Student: What is the target, and where does this antibody Fv sit on it?

Tutor: It is an Acidobacteriota protein, or one domain of it, annotated as containing an antitoxin Xre/MbcA/ParS-like toxin-binding domain. The site spans helices and loops, mixing hydrophobic and polar side chains. All structures and outcomes here come from computer prediction, not measurement.

Student: The target sequence is: MTSPAAVARLVPVIAHAVAVFGDEQKATHWLSTPLPLLDNRAPAELLVTDDGIELVERTLTRIEHNIPS

The starting heavy chain (HC) and light chain (LC), each numbered sequentially, are: VH: EVQLVESGGGLVQPGGSLRLSCAASGYTAALSEAHWVRQAPGKGLEWVGMIDLSNGDTRFNPNFKDRFTISADTSKNTAYLQMNSLRAEDTAVYYCATTLLFLPFLAYWGQGTLVTVSS VL: DIQMTQSPSSLSASVGDRVTITCKSSQSIYNSFDNRNYLAWYQQKPGKAPKLLIYWASSLKSGVPSRFSGSGSGTDFTLTISSLQPEDFATYYCQQYYSLPWTFGQGTKVEIK

The predicted pose of the binder on its target:
């Protein structure tokens, strides 16, 4: 069982994805989908390093602001 | 990164008991389930069971249900496999493996711990 | 329970060969809600833990060489190595994660001819 403190390190990223995509199902689908812009990695694969978390956050920020890559 | 290290394997007599540990390190908040998979010498992979790390629910391969239990201690980032009433056919390398949040496949594996059940 | 059957059980091949391994499930592992096949392929070398190669039947895990590919849907799946390399001699397993209990194929040992 994961401790509450450990889960809290991921909560902001998950909340950001839900806000960007509008519901939990869409966010979950995005997080589990390999994406070409992430070198065919699913965002959820990246949530295991500081750099990966930041990359997912930057990607969500770009989507939120409708900025083409 | 996530790393898994199994421990607790060894030589045990038939009818004996053994507890295996799987210690996780790194970004363990990303882990959703801990699974145990075994491999008898020269044989294929057999799923033993799992624990859901969010709520403690367990599921087992029916072949092991009454002899094996799985638990977790979140304060230690460790899952356990308790094996009772061991038989010679339980001789195997026991791997722990984990799923990531949102990804229901075995993404990280430990190197395994050998259990030998012999008279 | 969903049974996974691999073929062949073993094969001998030379460096540079194209290798195909098949895996058949006893029932469909396709989920129409997310349009995914819940199938993974693993590589295992002697004395080592299995290593994930492919998930969702055809998605290549990061860091896995592009000569590996997965295909198929429903009940019939294939792992292909387009040009076999010396480090690819290993045992390969398919695995379904559609329903519990999770089950693996019997394995396919790829050996040097």
């Amino acid at each position: 069982m994961t401790s509450p403190a450990a889960v809290a390190r991921l909560v902001p990223v998950i909340a950001h994805a839900v806000a960007v995509f509008g519901d939990e199902q869409k966010a979950t689908h995005w997080l589990s989908t390999p994406l070409p812009l992430l070198d065919n990695r699913a965002p959820a694969e990246l949530l295991v390093t500081d750099d990966g978390i930041e990359l997912v956050e930057r990607t969500l920020t770009r989507i939120e602001h409708n900025i083409p890559s | 990164e996530v790393q898994l290290v199994e421990s607790g394997g060894g030589l045990v007599q038939p009818g004996g008991s053994l507890r295996l540990s799987c210690a996780a390190s790194g970004y363990t908040a990303a882990l959703s389930e801990a699974h145990w998979v075994r491999q008898a010498p020269g044989k294929g992979l057999e799923w033993v069971g799992m624990i859901d790390l969010s709520n403690g629910d367990t599921r087992f391969n029916p072949n092991f249900k009454d002899r094996f239990t799985i638990s977790a201690d979140t304060s230690k980032n460790t899952a356990y496999l308790q094996m009772n009433s061991l038989r010679a056919e339980d001789t195997a390398v026991y791997y722990c493996a984990t799923t990531l949040l949102f990804l229901p496949f075995l993404a990280y594996w430990g190197q395994g711990t050998l259990v030998t059940v012999s008279s | 329970d969903i049974q996974m059957t691999q073929s062949p059980s073993s094969l001998s091949a030379s460096v540079g060969d194209r290798v195909t391994i098949t895996c058949k499930s006893s029932q469909s592992i396709y989920n129409s809600f997310d349009n995914r096949n819940y199938l993974a392929w693993y590589q295992q070398k002697p004395g080592k833990a299995p290593k994930l190669l492919i998930y969702w039947a055809s998605s290549l895990k990061s860091g896995v060489p592009s000569r590996f590919s997965g295909s198929g849907s429903g009940t019939d799946f294939t792992l292909t190595i387009s040009s076999l390399q010396p480090e690819d001699f290993a045992t390969y397993y398919c695995q379904q994660y559609y329903s519990l209990p999770w089950t693996f194929g019997q394995g396919t040992k790829v050996e040097i001819k």

What does HC N55D + LC L100D do? Neither original residue keeps steady contact with the target.

Tutor: Predicted affinity decreases, and the Fv has no reliable placement. The original contacts don't explain it.

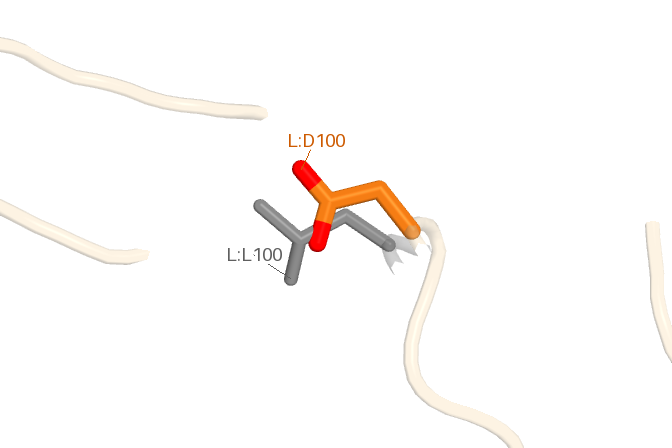
LC L100D is overlaid on the template's pose, with the old side chain gray, the new one orange, and no target residues (otherwise blue) near enough to draw. Here and below, any dashes link polar atoms that lie close in one sampled model; some don't hold up in repeat predictions, and the text doesn't count them.

Student: And HC N55W + LC L60Y? HC N55 has no steady partner, while LC L60 grazes target N40.

Tutor: The calculation strongly disfavors it and leaves the pose uncertain. The added bulk may be hard to accommodate.

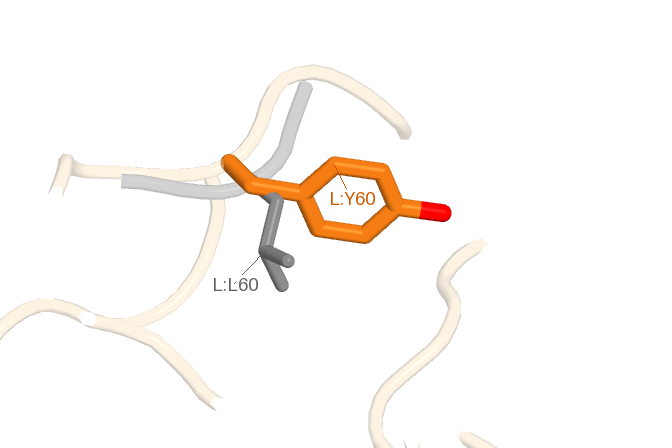
LC L60Y is overlaid on the template's pose, with no target residue in range.

Student: What about HC Y27L + HC A30P? Y27 lies against target V48, T49, D50 and I53 and hydrogen-bonds to D50; A30 brushes target L10, L47 and V48.

Tutor: It is a far poorer predicted binder, with no dependable pose. Leucine lacks the ring and hydroxyl, and proline restricts the backbone, so either could unsettle CDR-H1.

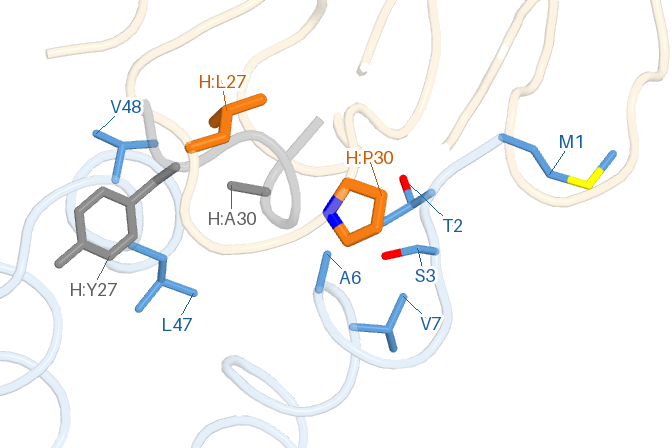
HC Y27L + HC A30P is overlaid on the template's pose near target A6, L47 and V48.

Student: LC R36 hydrogen-bonds to target S32 and T33, and LC L60 skims N40. How does LC R36A + LC L60A fare?

Tutor: It badly underperforms in silico, and no clear pose emerges. Alanine cannot replace arginine's hydrogen bonds, a plausible cause.

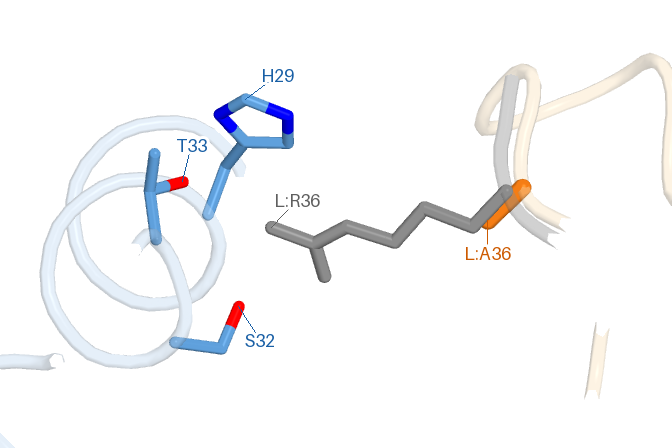
LC R36A is overlaid on the template's pose beside target H29, S32 and T33.

Student: What of HC L53M + LC S62T? HC L53 has no steady contact; LC S62 rests against target R41.

Tutor: The pair is predicted to be very damaging, leaving the placement doubtful. Threonine's extra methyl might crowd the site, but the contacts don't establish that.

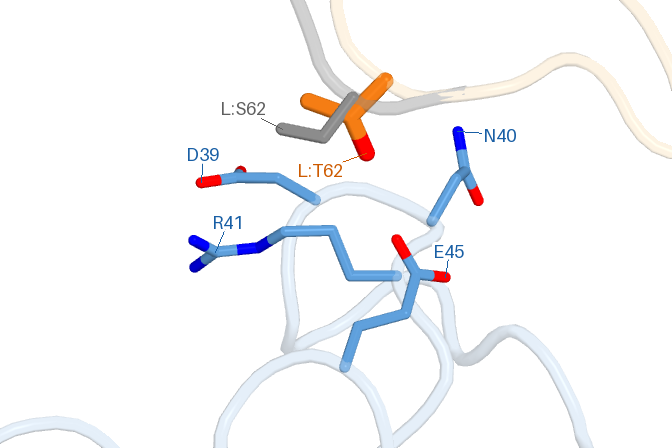
LC S62T is shown with target D39, N40, R41 and E45.

Student: And LC N31D + LC Y55R? N31 lacks a steady partner, while framework Y55 touches target P34 and hydrogen-bonds to E45.

Tutor: Predicted affinity increases, making this the template. LC R55 keeps the P34 contact, forms a salt bridge with E45 and hydrogen-bonds to the N40 backbone. LC L60 and S62 gain hydrogen bonds to target N40 and D39. Charge pairing may help, though LC D31, still without steady contact, could contribute.

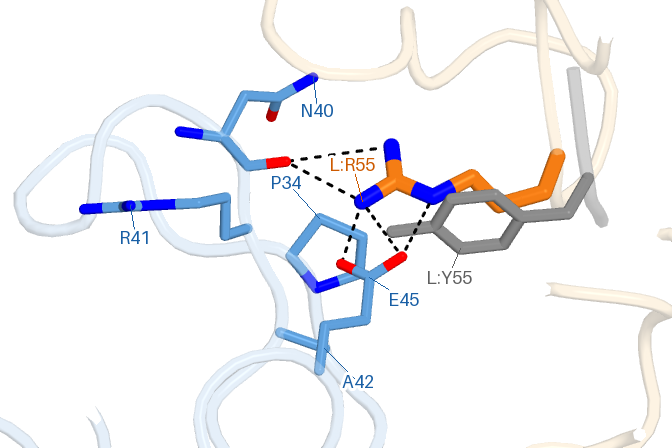
LC Y55R is shown with target P34, N40 and E45.

Student: What about HC A107L + LC R55Y? HC A107 has no steady contact, and LC R55 holds that salt bridge.

Tutor: It is predicted to be tolerated, about level with the template, which stays. Tyrosine hydrogen-bonds to target E45 again, HC L107 finds no steady partner, and contacts shift elsewhere. The salt bridge thus seems dispensable in this combination.

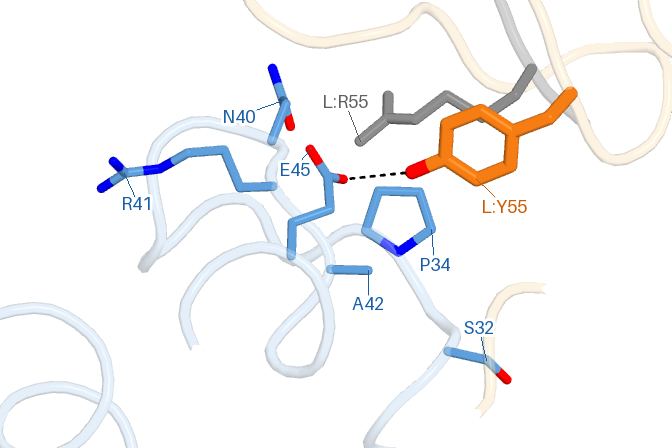
LC R55Y is shown with target P34, N40 and E45.

Student: HC A29 touches target T2, and LC R36 bonds to S32 and T33. What does HC A29Q + LC R36H do?

Tutor: Predicted affinity falls steeply, without a trustworthy pose. Histidine probably lacks arginine's reach, and glutamine may crowd the target's N-terminus.

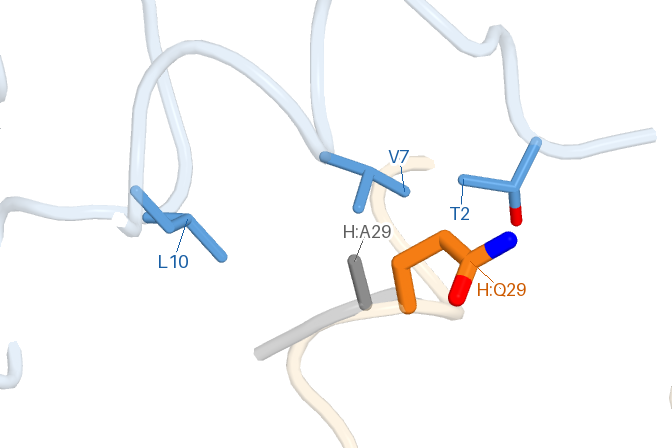
HC A29Q is shown with target T2, V7 and L10.

Student: And HC F105Y + LC Y98Q? HC F105 just reaches target E45; LC Y98 has no steady contact.

Tutor: This outperforms in silico and becomes the template. HC Y105 hydrogen-bonds to E45, while LC Q98 stays unpartnered and HC Y27 stops packing against target D50. A hydroxyl suits a carboxylate, so it plausibly helps, though its effect isn't isolated.

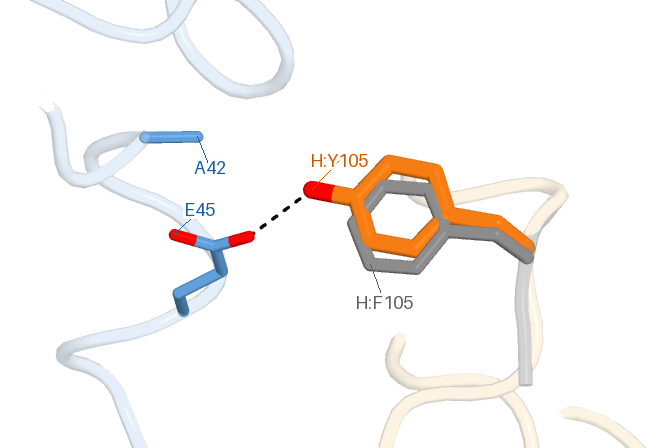
HC F105Y is shown with target A42 and E45.

Student: What of HC Y27S + LC R36Y? HC Y27 now covers target A6, V48, T49 and I53 and bonds to D50; LC R36 bonds to H29, S32 and T33.

Tutor: It is heavily disfavored by the calculation, with the pose unresolved. Serine offers little packing surface and tyrosine has fewer hydrogen-bond donors than arginine, so two anchors may weaken together.

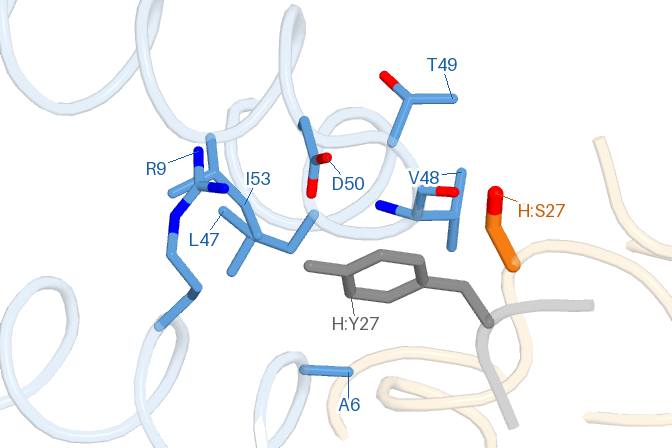
HC Y27S is overlaid on the template's pose near target A6, V48, D50 and I53.

Student: Both HC Y105 and LC R55 engage target E45. How does HC Y105F + LC R55Y compare?

Tutor: It is a much poorer predicted binder. HC F105 has no steady contact, LC Y55 offers E45 a hydrogen bond instead of a salt bridge, and LC bonds to target N40 disappear. Since R55Y is tolerated alongside HC A107L, the lost hydroxyl, or the combination, may matter more.

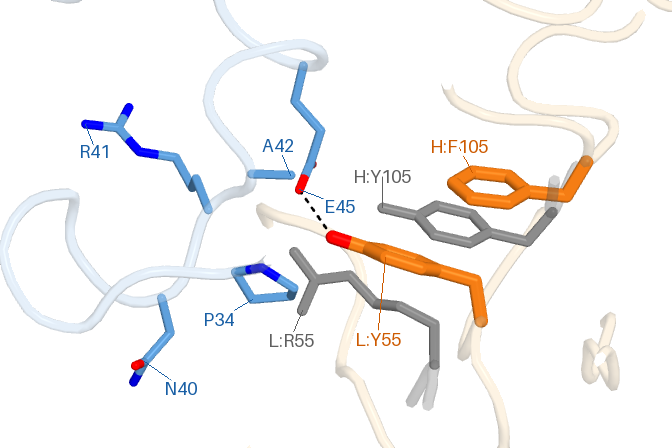
LC R55Y + HC Y105F is shown with target P34, N40 and E45.

Student: And LC D34N + LC W102Y? D34 grazes target H29, and W102 has no steady partner.

Tutor: The pair is predicted to be advantageous and is carried forward as the template. LC N34 still only grazes H29, LC Y102 gains no steady contact, and HC N77 loses a bond to target T2. These contacts don't explain the gain.

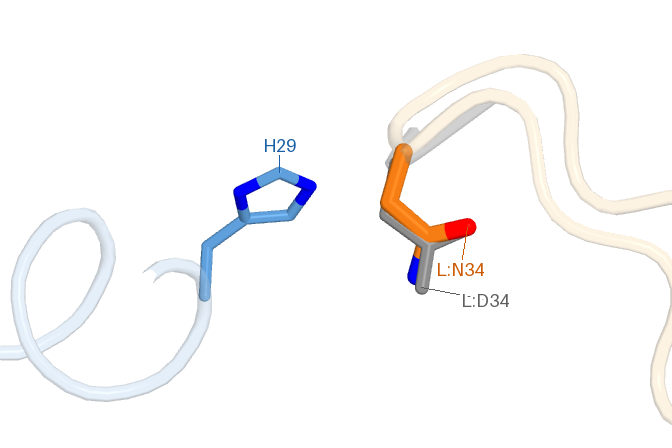
LC D34N is shown with target H29.

Student: LC F33 lies against target Q25, with LC N34 just touching H29. What does LC F33H + LC N34Y do?

Tutor: Predicted affinity decreases sharply. LC Y34 packs against H29 and bonds to the Q25 backbone, but LC H33 loses steady contact. HC F102 and L103 lose target I14 and E45, respectively, which may outweigh the new contacts.

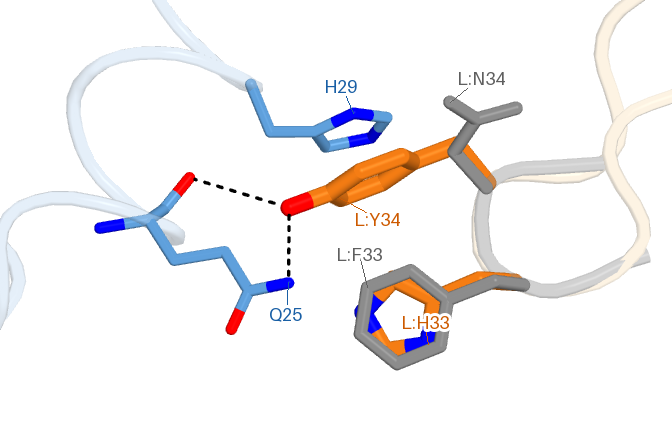
LC N34Y + LC F33H is shown with target Q25 and H29.

Student: In CDR-H3, L100 meets target V48, and L103 meets S32, A44 and E45. What about HC L100F + HC L103V?

Tutor: It underperforms severely in silico, with no credible pose. Both remain hydrophobic, so shape probably matters: phenylalanine is bulkier and valine shorter.

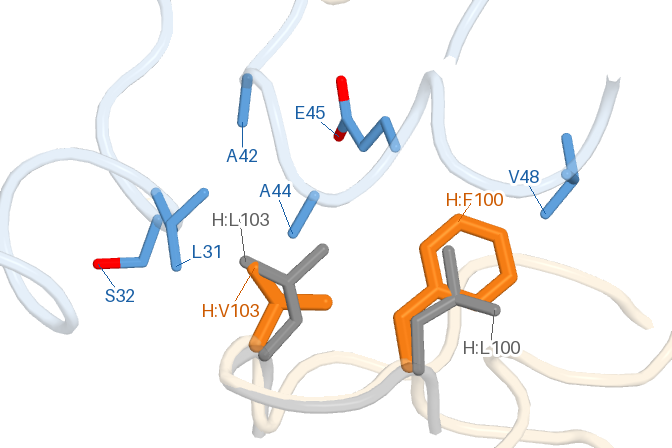
HC L100F + HC L103V is shown with target S32, A44, E45 and V48.

Student: And HC L100N + HC F102M? L100 touches target V48, while F102 nestles among I14, T28, L31 and A44.

Tutor: The calculation strongly disfavors this. HC N100 only brushes A44, E45 and V48, HC M102 loses A44, and HC E1 loses its backbone bond to V48. A polar amide and a flexible chain probably fit this largely hydrophobic surface less well.

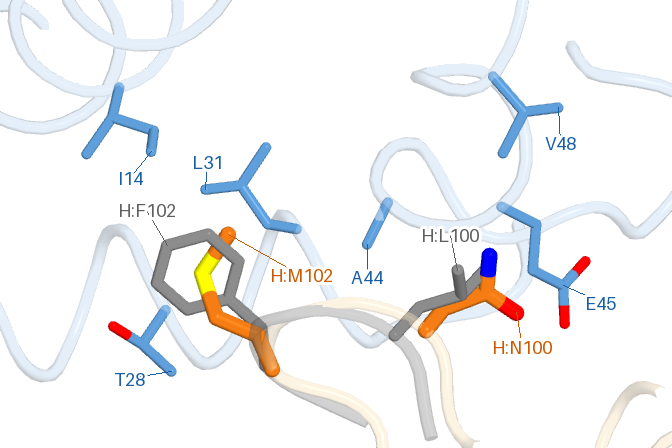
HC F102M + HC L100N is shown with target I14, L31, A44 and V48.

Student: What of HC L100I + LC R36V, changing the partners of target V48 and of H29, S32 and T33?

Tutor: That is predicted to be highly damaging, and the placement becomes uncertain. Valine's side chain cannot hydrogen-bond, and isoleucine's different branching may add to the cost.

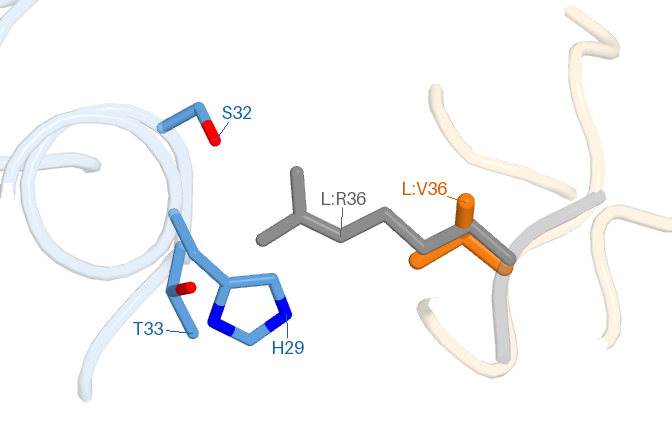
LC R36V is overlaid on the template's pose beside target H29, S32 and T33.

Student: How about HC F102M + LC L60F? HC F102 contacts target I14, T28, L31 and A44; LC L60 skims N40.

Tutor: Predicted affinity drops greatly. LC F60 makes a backbone hydrogen bond to N40, but HC M102 again loses A44. The recurrence suggests the ring fills this spot better, though F102M never appears alone.

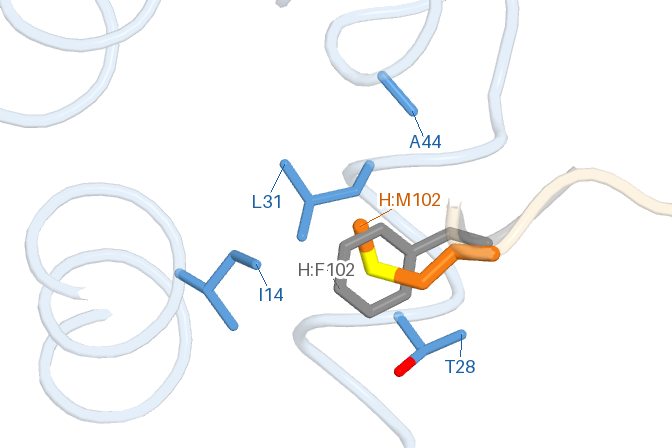
HC F102M is shown with target I14, T28, L31 and A44.

Student: Which design is best overall?

Tutor: The one carrying HC F105Y + LC N31D + LC D34N + LC Y55R + LC Y98Q + LC W102Y. It is a far better predicted binder than the start, with a confidently modelled interface.

Its sequences are: VH: EVQLVESGGGLVQPGGSLRLSCAASGYTAALSEAHWVRQAPGKGLEWVGMIDLSNGDTRFNPNFKDRFTISADTSKNTAYLQMNSLRAEDTAVYYCATTLLFLPYLAYWGQGTLVTVSS VL: DIQMTQSPSSLSASVGDRVTITCKSSQSIYDSFNNRNYLAWYQQKPGKAPKLLIRWASSLKSGVPSRFSGSGSGTDFTLTISSLQPEDFATYYCQQYQSLPYTFGQGTKVEIK

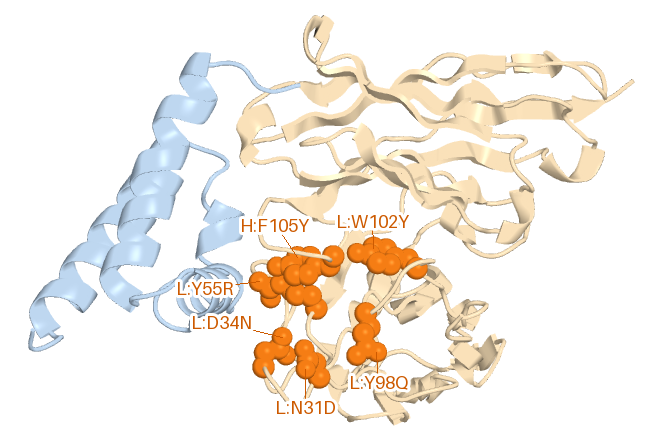
The final complex shows the target pale blue, the binder pale orange and the mutated side chains as orange spheres.

Student: So what does this target want from a binder?

Tutor: The predictions favor aromatic HC Y27 against target L47, V48 and I53, and HC F102 among I14, T28, L31 and A44. They favor leucines at HC 100 and 103, against V48 and the S32, A44 and E45 patch. LC R36 supplies long-reaching donors for target H29, S32 and T33, while LC W56 covers P34 and LC F33 meets Q25. Target E45 appears to suit HC Y105's hydroxyl together with LC R55's charge.

They disfavor replacing LC R36, removing the rings at HC 27 and 102, reshaping those leucines, or altering LC L60 and S62. Because the mutations come in pairs, each single-position preference remains an inference.